A methionine on a strand of bacterial dihydrofolate reductase sits amid the target site, flanked by a proline-bearing loop and a helix with acidic side chains. The binder is a helical minibinder of 68 residues. All structures and binding effects here are computed predictions, not laboratory measurements.

Target sequence: MALPDRIEGLAIVSDDGMIADASGVQPEALKLEADQRYFRHMLDQAAALVHGKNSGEGGPDAARRTRLILTHRVAGLAPASGVPRAMLWNPAGASLNEAWDALGLSGRLLTVIGGTGPFGEFLPRYDAFHLSRAQGVRLPGGMPVFPGIPPAAPEDLLASHGLKPAPVQALDTAAGLVLTVWRR

Starting binder: MSDQLRPLVQILRRVVQLERQNLGTGRGQRAKRMAQAFVEEIASYMKETGEINQDVKQLLKESREELA

Predicted structure:
Amino acid sequence: MALPDRIEGLAIVSDDGMIADASGVQPEALKLEADQRYFRHMLDQAAALVHGKNSGEGGPDAARRTRLILTHRVAGLAPASGVPRAMLWNPAGASLNEAWDALGLSGRLLTVIGGTGPFGEFLPRYDAFHLSRAQGVRLPGGMPVFPGIPPAAPEDLLASHGLKPAPVQALDTAAGLVLTVWRR
Amino acid sequence: MSDQLRPLVQILRRVVQLERQNLGTGRGQRAKRMAQAFVEEIASYMKETGEINQDVKQLLKESREELA
């Protein structure tokens, strides 16, 4: 049966656990160069990405990456018109095995890159979650990295699903950018 | 074959195979519907771009016949 060997998540959050402002836009305060380099490095490891309609990555390499775009608008799996390396996926109508098999993948890495819905969908399944934090940035009323924020912190939800934090790494001391890799 | 068409063709071939492997099941019916959608997506891509590929045209013909 075709399944990924590993499922990982990758996000940058504000101090209050947000991935975007109240309008659903990632503010410039979260667009930090050192995080973007780490992000691209990690995306290069993935056989396919999972994200919602508005949460794909930018940049020149995006067209080369294979992706599953989560949506309730399709019955199970369907073509993403105009995006030949993507499939639309409704997890209520087709399993991850069916999606992975349709992509012709066996083993390898699946990486979830947002938004709130897809991050939450995979909370019970992450083998690791790469959590960058832009210290000092707050986005009240913003889009959280996981459902239930607030009142939960991202770290509480990761811990409650069996993940443990590795030592914090400074990705950019001057910008207040730190990384914690949470692993099962 | 173009970089845009290749991934669609790869998916179609795989999903037709999955339909065959799961005939008479719900999984097989989902694979059939997915394959039909990819046949139409590939046909639409070739029409819109003008890309001509006889092997792909034959694949679409054979896939439609099998999925009928």

Each mutant is built on and compared with the baseline, the best design so far. All swaps are in the binder.

What does D3Y+I11F+L18Y+R27T do to the starting design?

Result: It scores far below the baseline. Beforehand, I11 and L18 on the binder's first helix touch target M87 and D101, R27 on the second pairs with D101, and D3 has no stable partner. The mutant cannot be placed reliably, so its contacts offer no explanation.

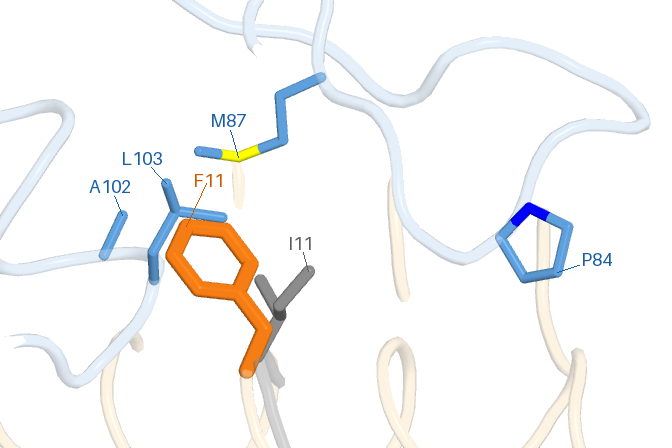
I11F overlaid on the earlier pose near target M87 and L103, with the old side chain gray, the new orange and target residues blue. Here and below, any dashes link polar atoms that lie close in one sampled model; only those that persist from model to model count as bonds in the text.

What about P7W, in the first helix?

Result: Predicted affinity increases greatly, and this mutant becomes the baseline. Proline lies against target P84 and R85, whereas tryptophan covers R85 and A86. Binder Q4 gains a hydrogen bond to the R85 backbone, and I11 reaches target L103, though L8 leaves P84. The broad ring probably fits better, and removing proline may steady the helix.

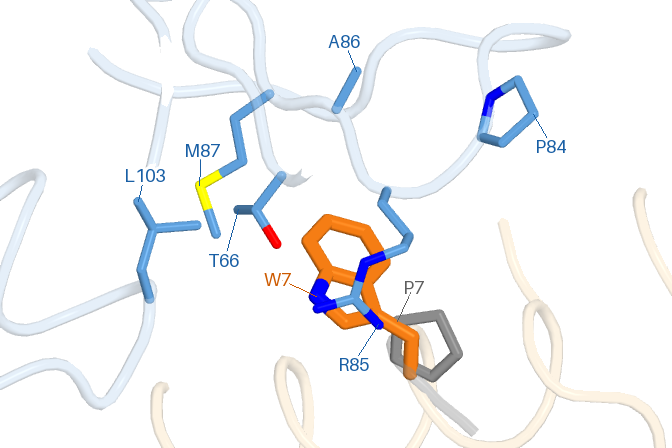
P7W beside target P84, R85 and A86.

How does Q4N+L18R+R27N+F38H fare?

Result: Predicted affinity decreases sharply. The shorter N4 loses the hydrogen bond to target R85, N27 lets go of the acidic helix, and H38 keeps target P79 but not A78 or M87. A new salt bridge from R18 to target D101 apparently cannot compensate.

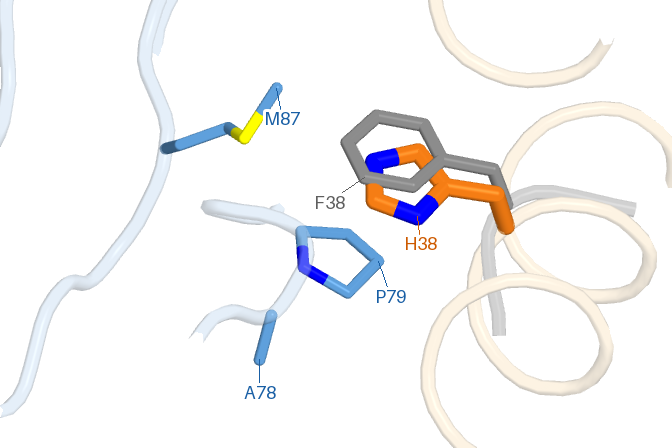
F38H near target A78, P79 and M87.

What happens with W7I?

Result: This scores far below the baseline, with no dependable binding arrangement. Isoleucine is hydrophobic but probably cannot replace a flat ring against target R85 and A86. Merely avoiding proline seems insufficient.

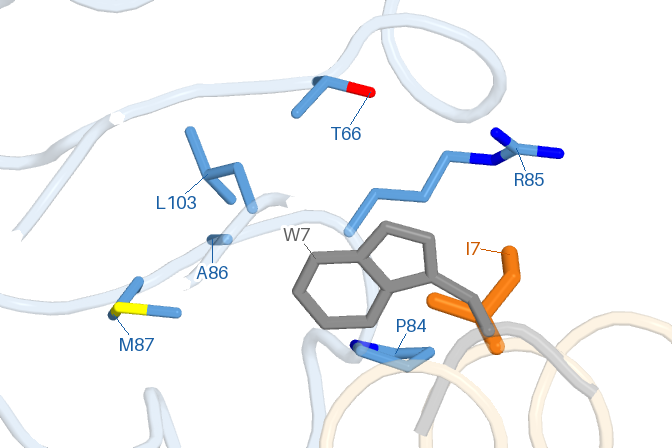
W7I beside target R85 and A86.

Where does I11E+L18M+M34R+E41D land?

Result: Far below the baseline, and its position on the target is uncertain. Charges replace binder I11 and M34, which touch nonpolar target residues (M87 and L103, and L77 and A102, respectively). Burying charge is a plausible cost, but the swaps also alter L18 and shorten E41, which hydrogen-bonds to target S81.

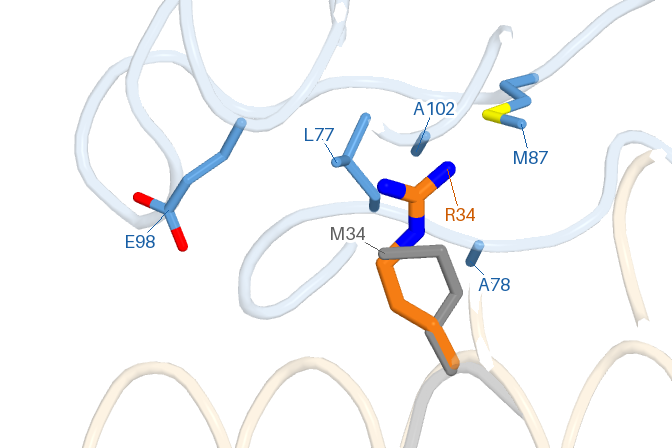
M34R overlaid on the earlier pose near target L77 and A102.

How does W7F compare?

Result: Predicted affinity is essentially unchanged, and W7 stays. Phenylalanine keeps target R85 and A86 and adds T66 and L103. Binder D3 gains a salt bridge to R85, while I11 loses L103. Set beside proline and isoleucine, this suggests that position 7 favors an aromatic ring.

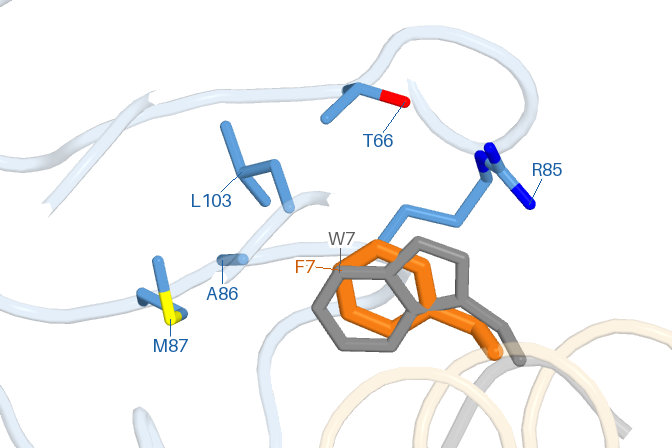
W7F among target T66, R85, A86 and L103.

What comes of I11V+R14K+L18G+R30P?

Result: A large decrease in predicted affinity. K14 lacks arginine's salt bridge and backbone hydrogen bond to target D101, V11 misses target L103, G18 loses contact, and P30 gives up the salt bridge to target E98. Binder R27 switches its charge pairing from D101 to E98. Glycine and proline may also weaken the helices, so no single swap takes the blame.

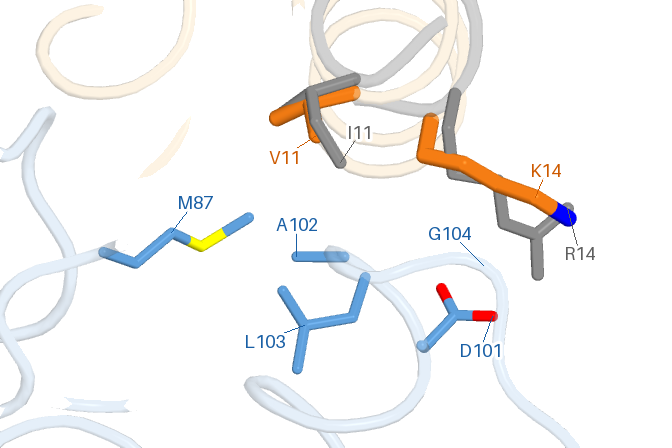
R14K and I11V near target M87, D101 and L103.

What does F38K do in the second helix?

Result: The mutant scores far below the baseline and has no clear placement. F38 rests on target A78, P79 and M87, a nonpolar patch that probably offers little to offset stripping water from a charged lysine.

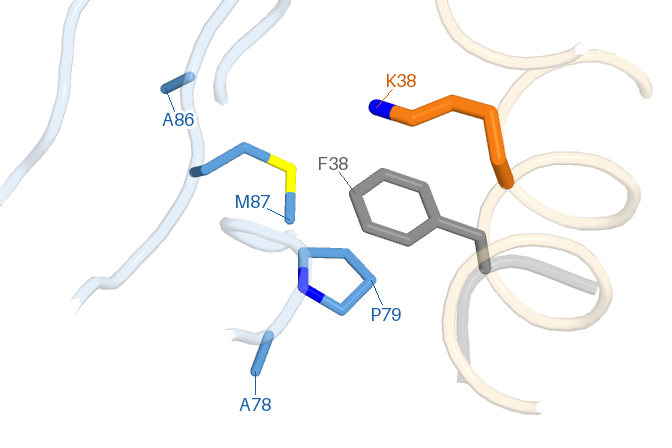
F38K facing target A78, P79 and M87.

And L18S+R27M+A37S+F38Y?

Result: It scores about level with the baseline and is not kept. Y38 holds target A78 and P79, and S37 still meets P79. S18 and M27 surrender most contact with the acidic helix, suggesting that binder L18 and R27 are dispensable in this combination.

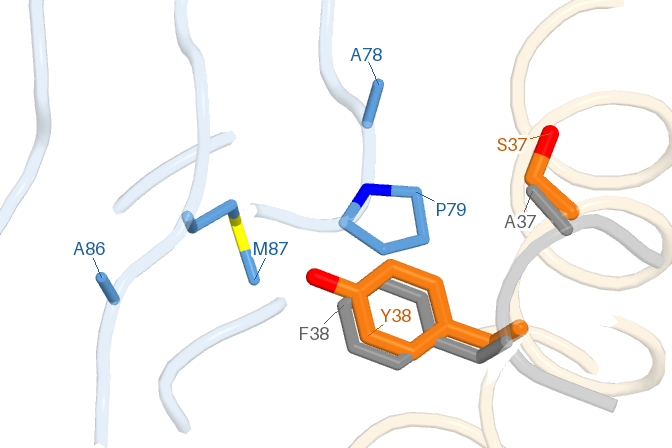
F38Y and A37S beside target A78 and P79.

What is the effect of F38L?

Result: Predicted affinity holds steady, and F38 stays. Leucine retains only target P79, while binder M34 picks up target A78 and P79 and leaves A102. A smaller hydrophobic side chain seems adequate, perhaps because its neighbor fills in.

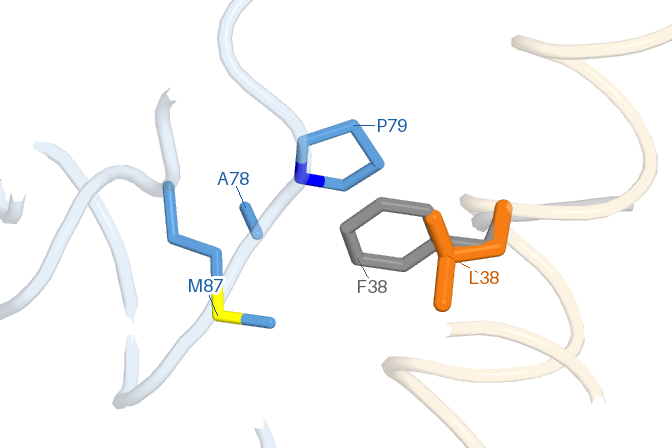
F38L near target A78, P79 and M87.

How does F38P fare?

Result: Predicted affinity decreases steeply, and the binder cannot be positioned with confidence. Proline lacks the backbone hydrogen a helix uses, so it probably distorts the second helix while removing the ring that covers target P79 and M87.

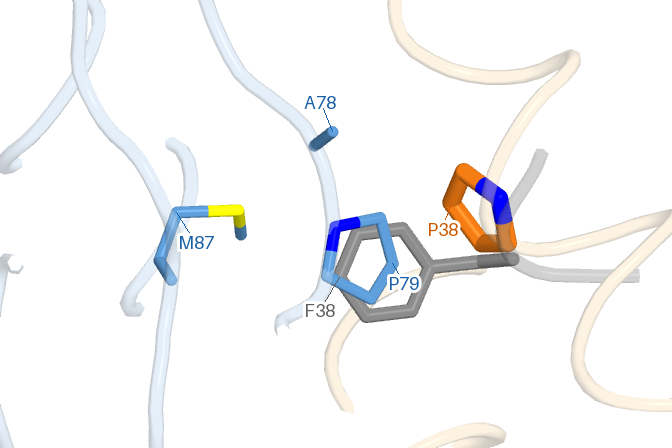
F38P opposite target A78, P79 and M87.

What happens with V15N+E19Y+M34L+F38Y?

Result: This mutant scores above the baseline, and all four swaps carry forward. N15 keeps valine's contact with target A102 and adds a hydrogen bond to its backbone. L34 retains target L77 and trades A102 for A78 and M87. Y38 lies on target P79 and M87, while Y19 makes no lasting contact. The hydrogen bond and repacking may both help, but neither is tested alone.

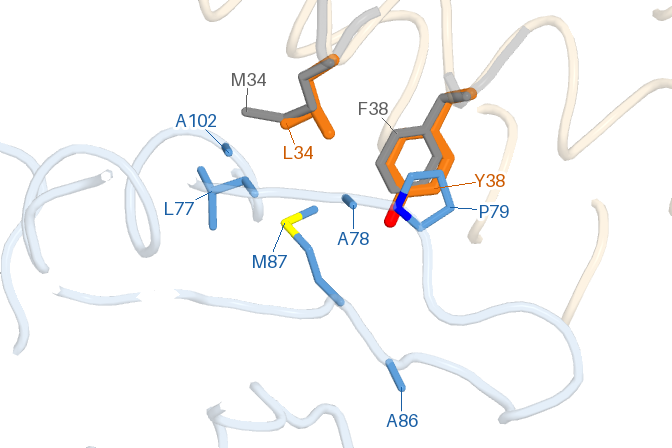
M34L and F38Y against target L77, A78, P79 and M87.

What about S63T, in the third helix?

Result: There is no appreciable change in predicted affinity, and S63 stays. Neither serine nor threonine engages the target from here.

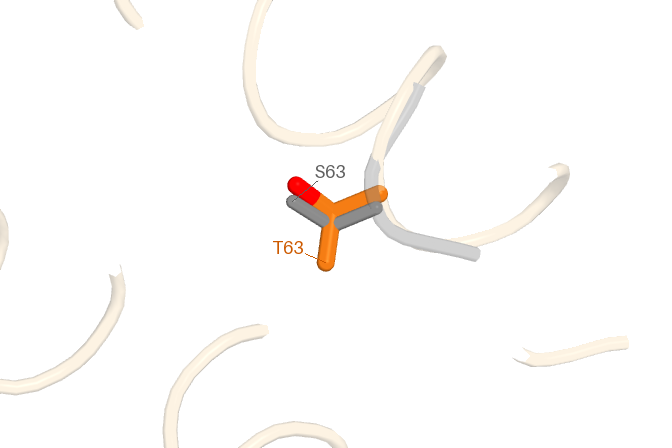
S63T, with no target residue close enough to draw.

How does I11M+Q17E+Y38F+S63T compare?

Result: It scores on a par with the baseline, which stands. M11 touches target M87 and L103 as isoleucine does, and F38 keeps target P79 and M87, so the tyrosine hydroxyl appears unnecessary. Binder positions 17 and 63 remain out of contact.

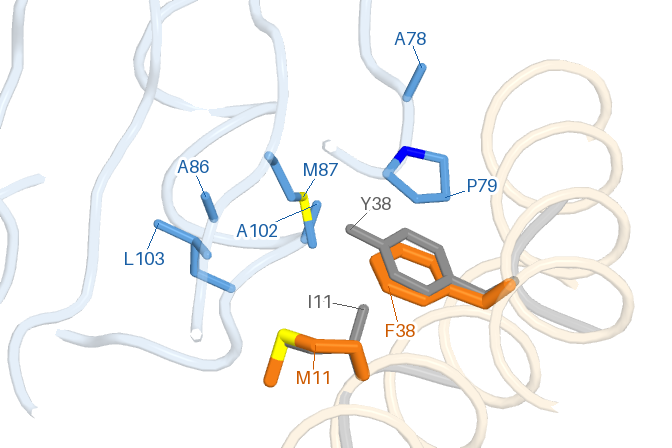
Y38F and I11M near target P79, M87 and L103.

What does I11F+N15H+L34A+Y38A do?

Result: Predicted affinity decreases greatly. The alanines only graze the target strand around L77 and P79, and H15 loses the hydrogen bond to target A102. F11 keeps target M87 and reaches A78 and P79 instead of L103, but apparently cannot make up for the combined losses.

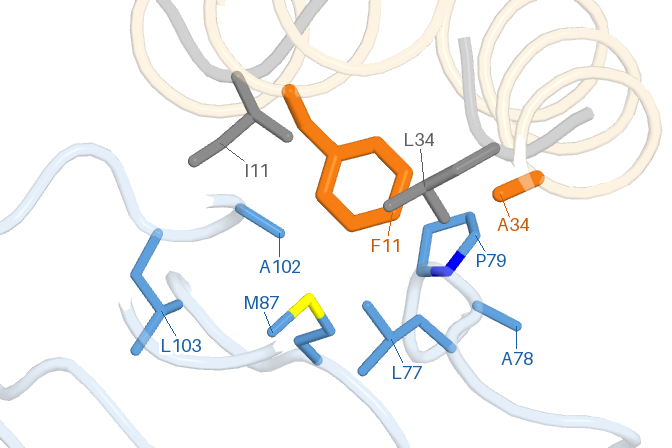
I11F and L34A among target L77, P79, M87 and L103.

Where does R27K land?

Result: Roughly even with the baseline, so R27 stays. Lysine preserves the salt bridge to target D101 but drops the hydrogen bond to N97 and the contact with E98, which therefore seem to contribute little.

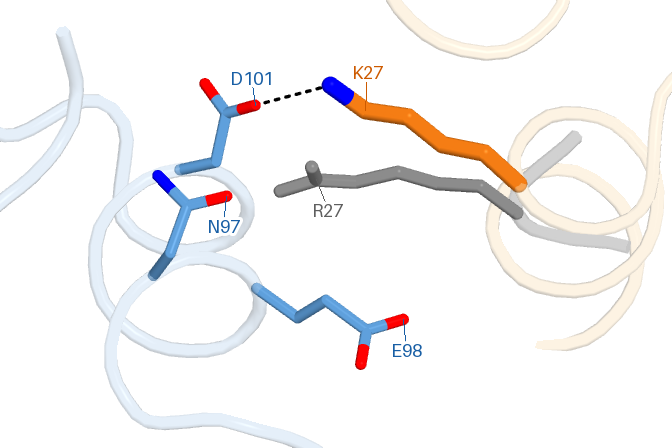
R27K beside target N97, E98 and D101.

What comes of A37G+Y38F+Q58R+E62S?

Result: Predicted affinity is about the same, and the baseline is retained. G37 only brushes target P79, but F38 maintains contact with P79 and M87. The two third-helix positions have no stable target partner before or after.

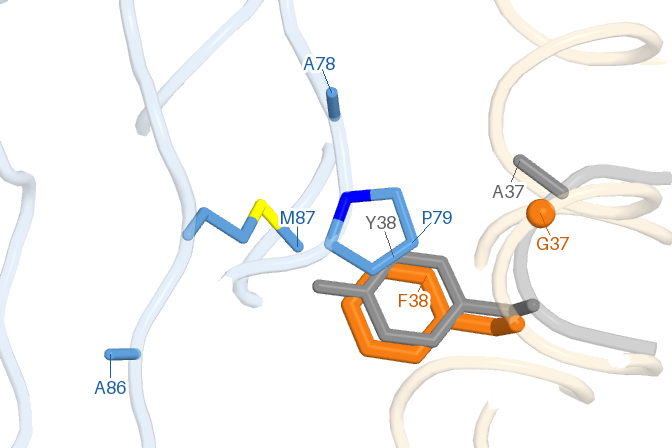
Y38F and A37G near target P79 and M87.

The best design overall carries P7W+V15N+E19Y+M34L+F38Y and scores far above the start, with a confidently predicted interface.

Final binder: MSDQLRWLVQILRRNVQLYRQNLGTGRGQRAKRLAQAYVEEIASYMKETGEINQDVKQLLKESREELA

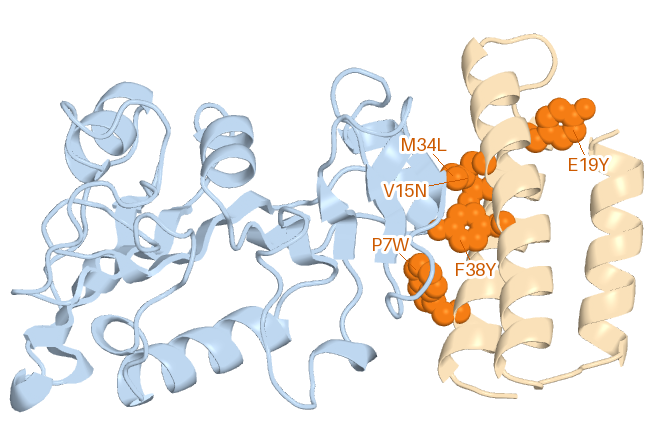
The final complex, with the target pale blue, the binder pale orange and side chains that differ from the start as orange spheres.

What does this target want from a binder?

The predictions favor an aromatic ring, tryptophan or phenylalanine, at binder position 7 against target R85 and A86. Around target M87 and P79 they favor hydrophobic side chains: isoleucine or methionine at 11, leucine or methionine at 34, and phenylalanine, tyrosine or leucine at 38.

Along the target's acidic helix, the best design pairs binder R14 with D101 and R30 with E98, and hydrogen-bonds N15 to the A102 backbone, though none of these is tested alone. Binder positions 18, 27 and 37 appear more tolerant, and the third-helix swaps make little difference.

The predictions disfavor proline or isoleucine at 7 and lysine or proline at 38. Less directly, the combined mutants argue against putting charges at 11 and 34 or trimming 34 and 38 to alanine.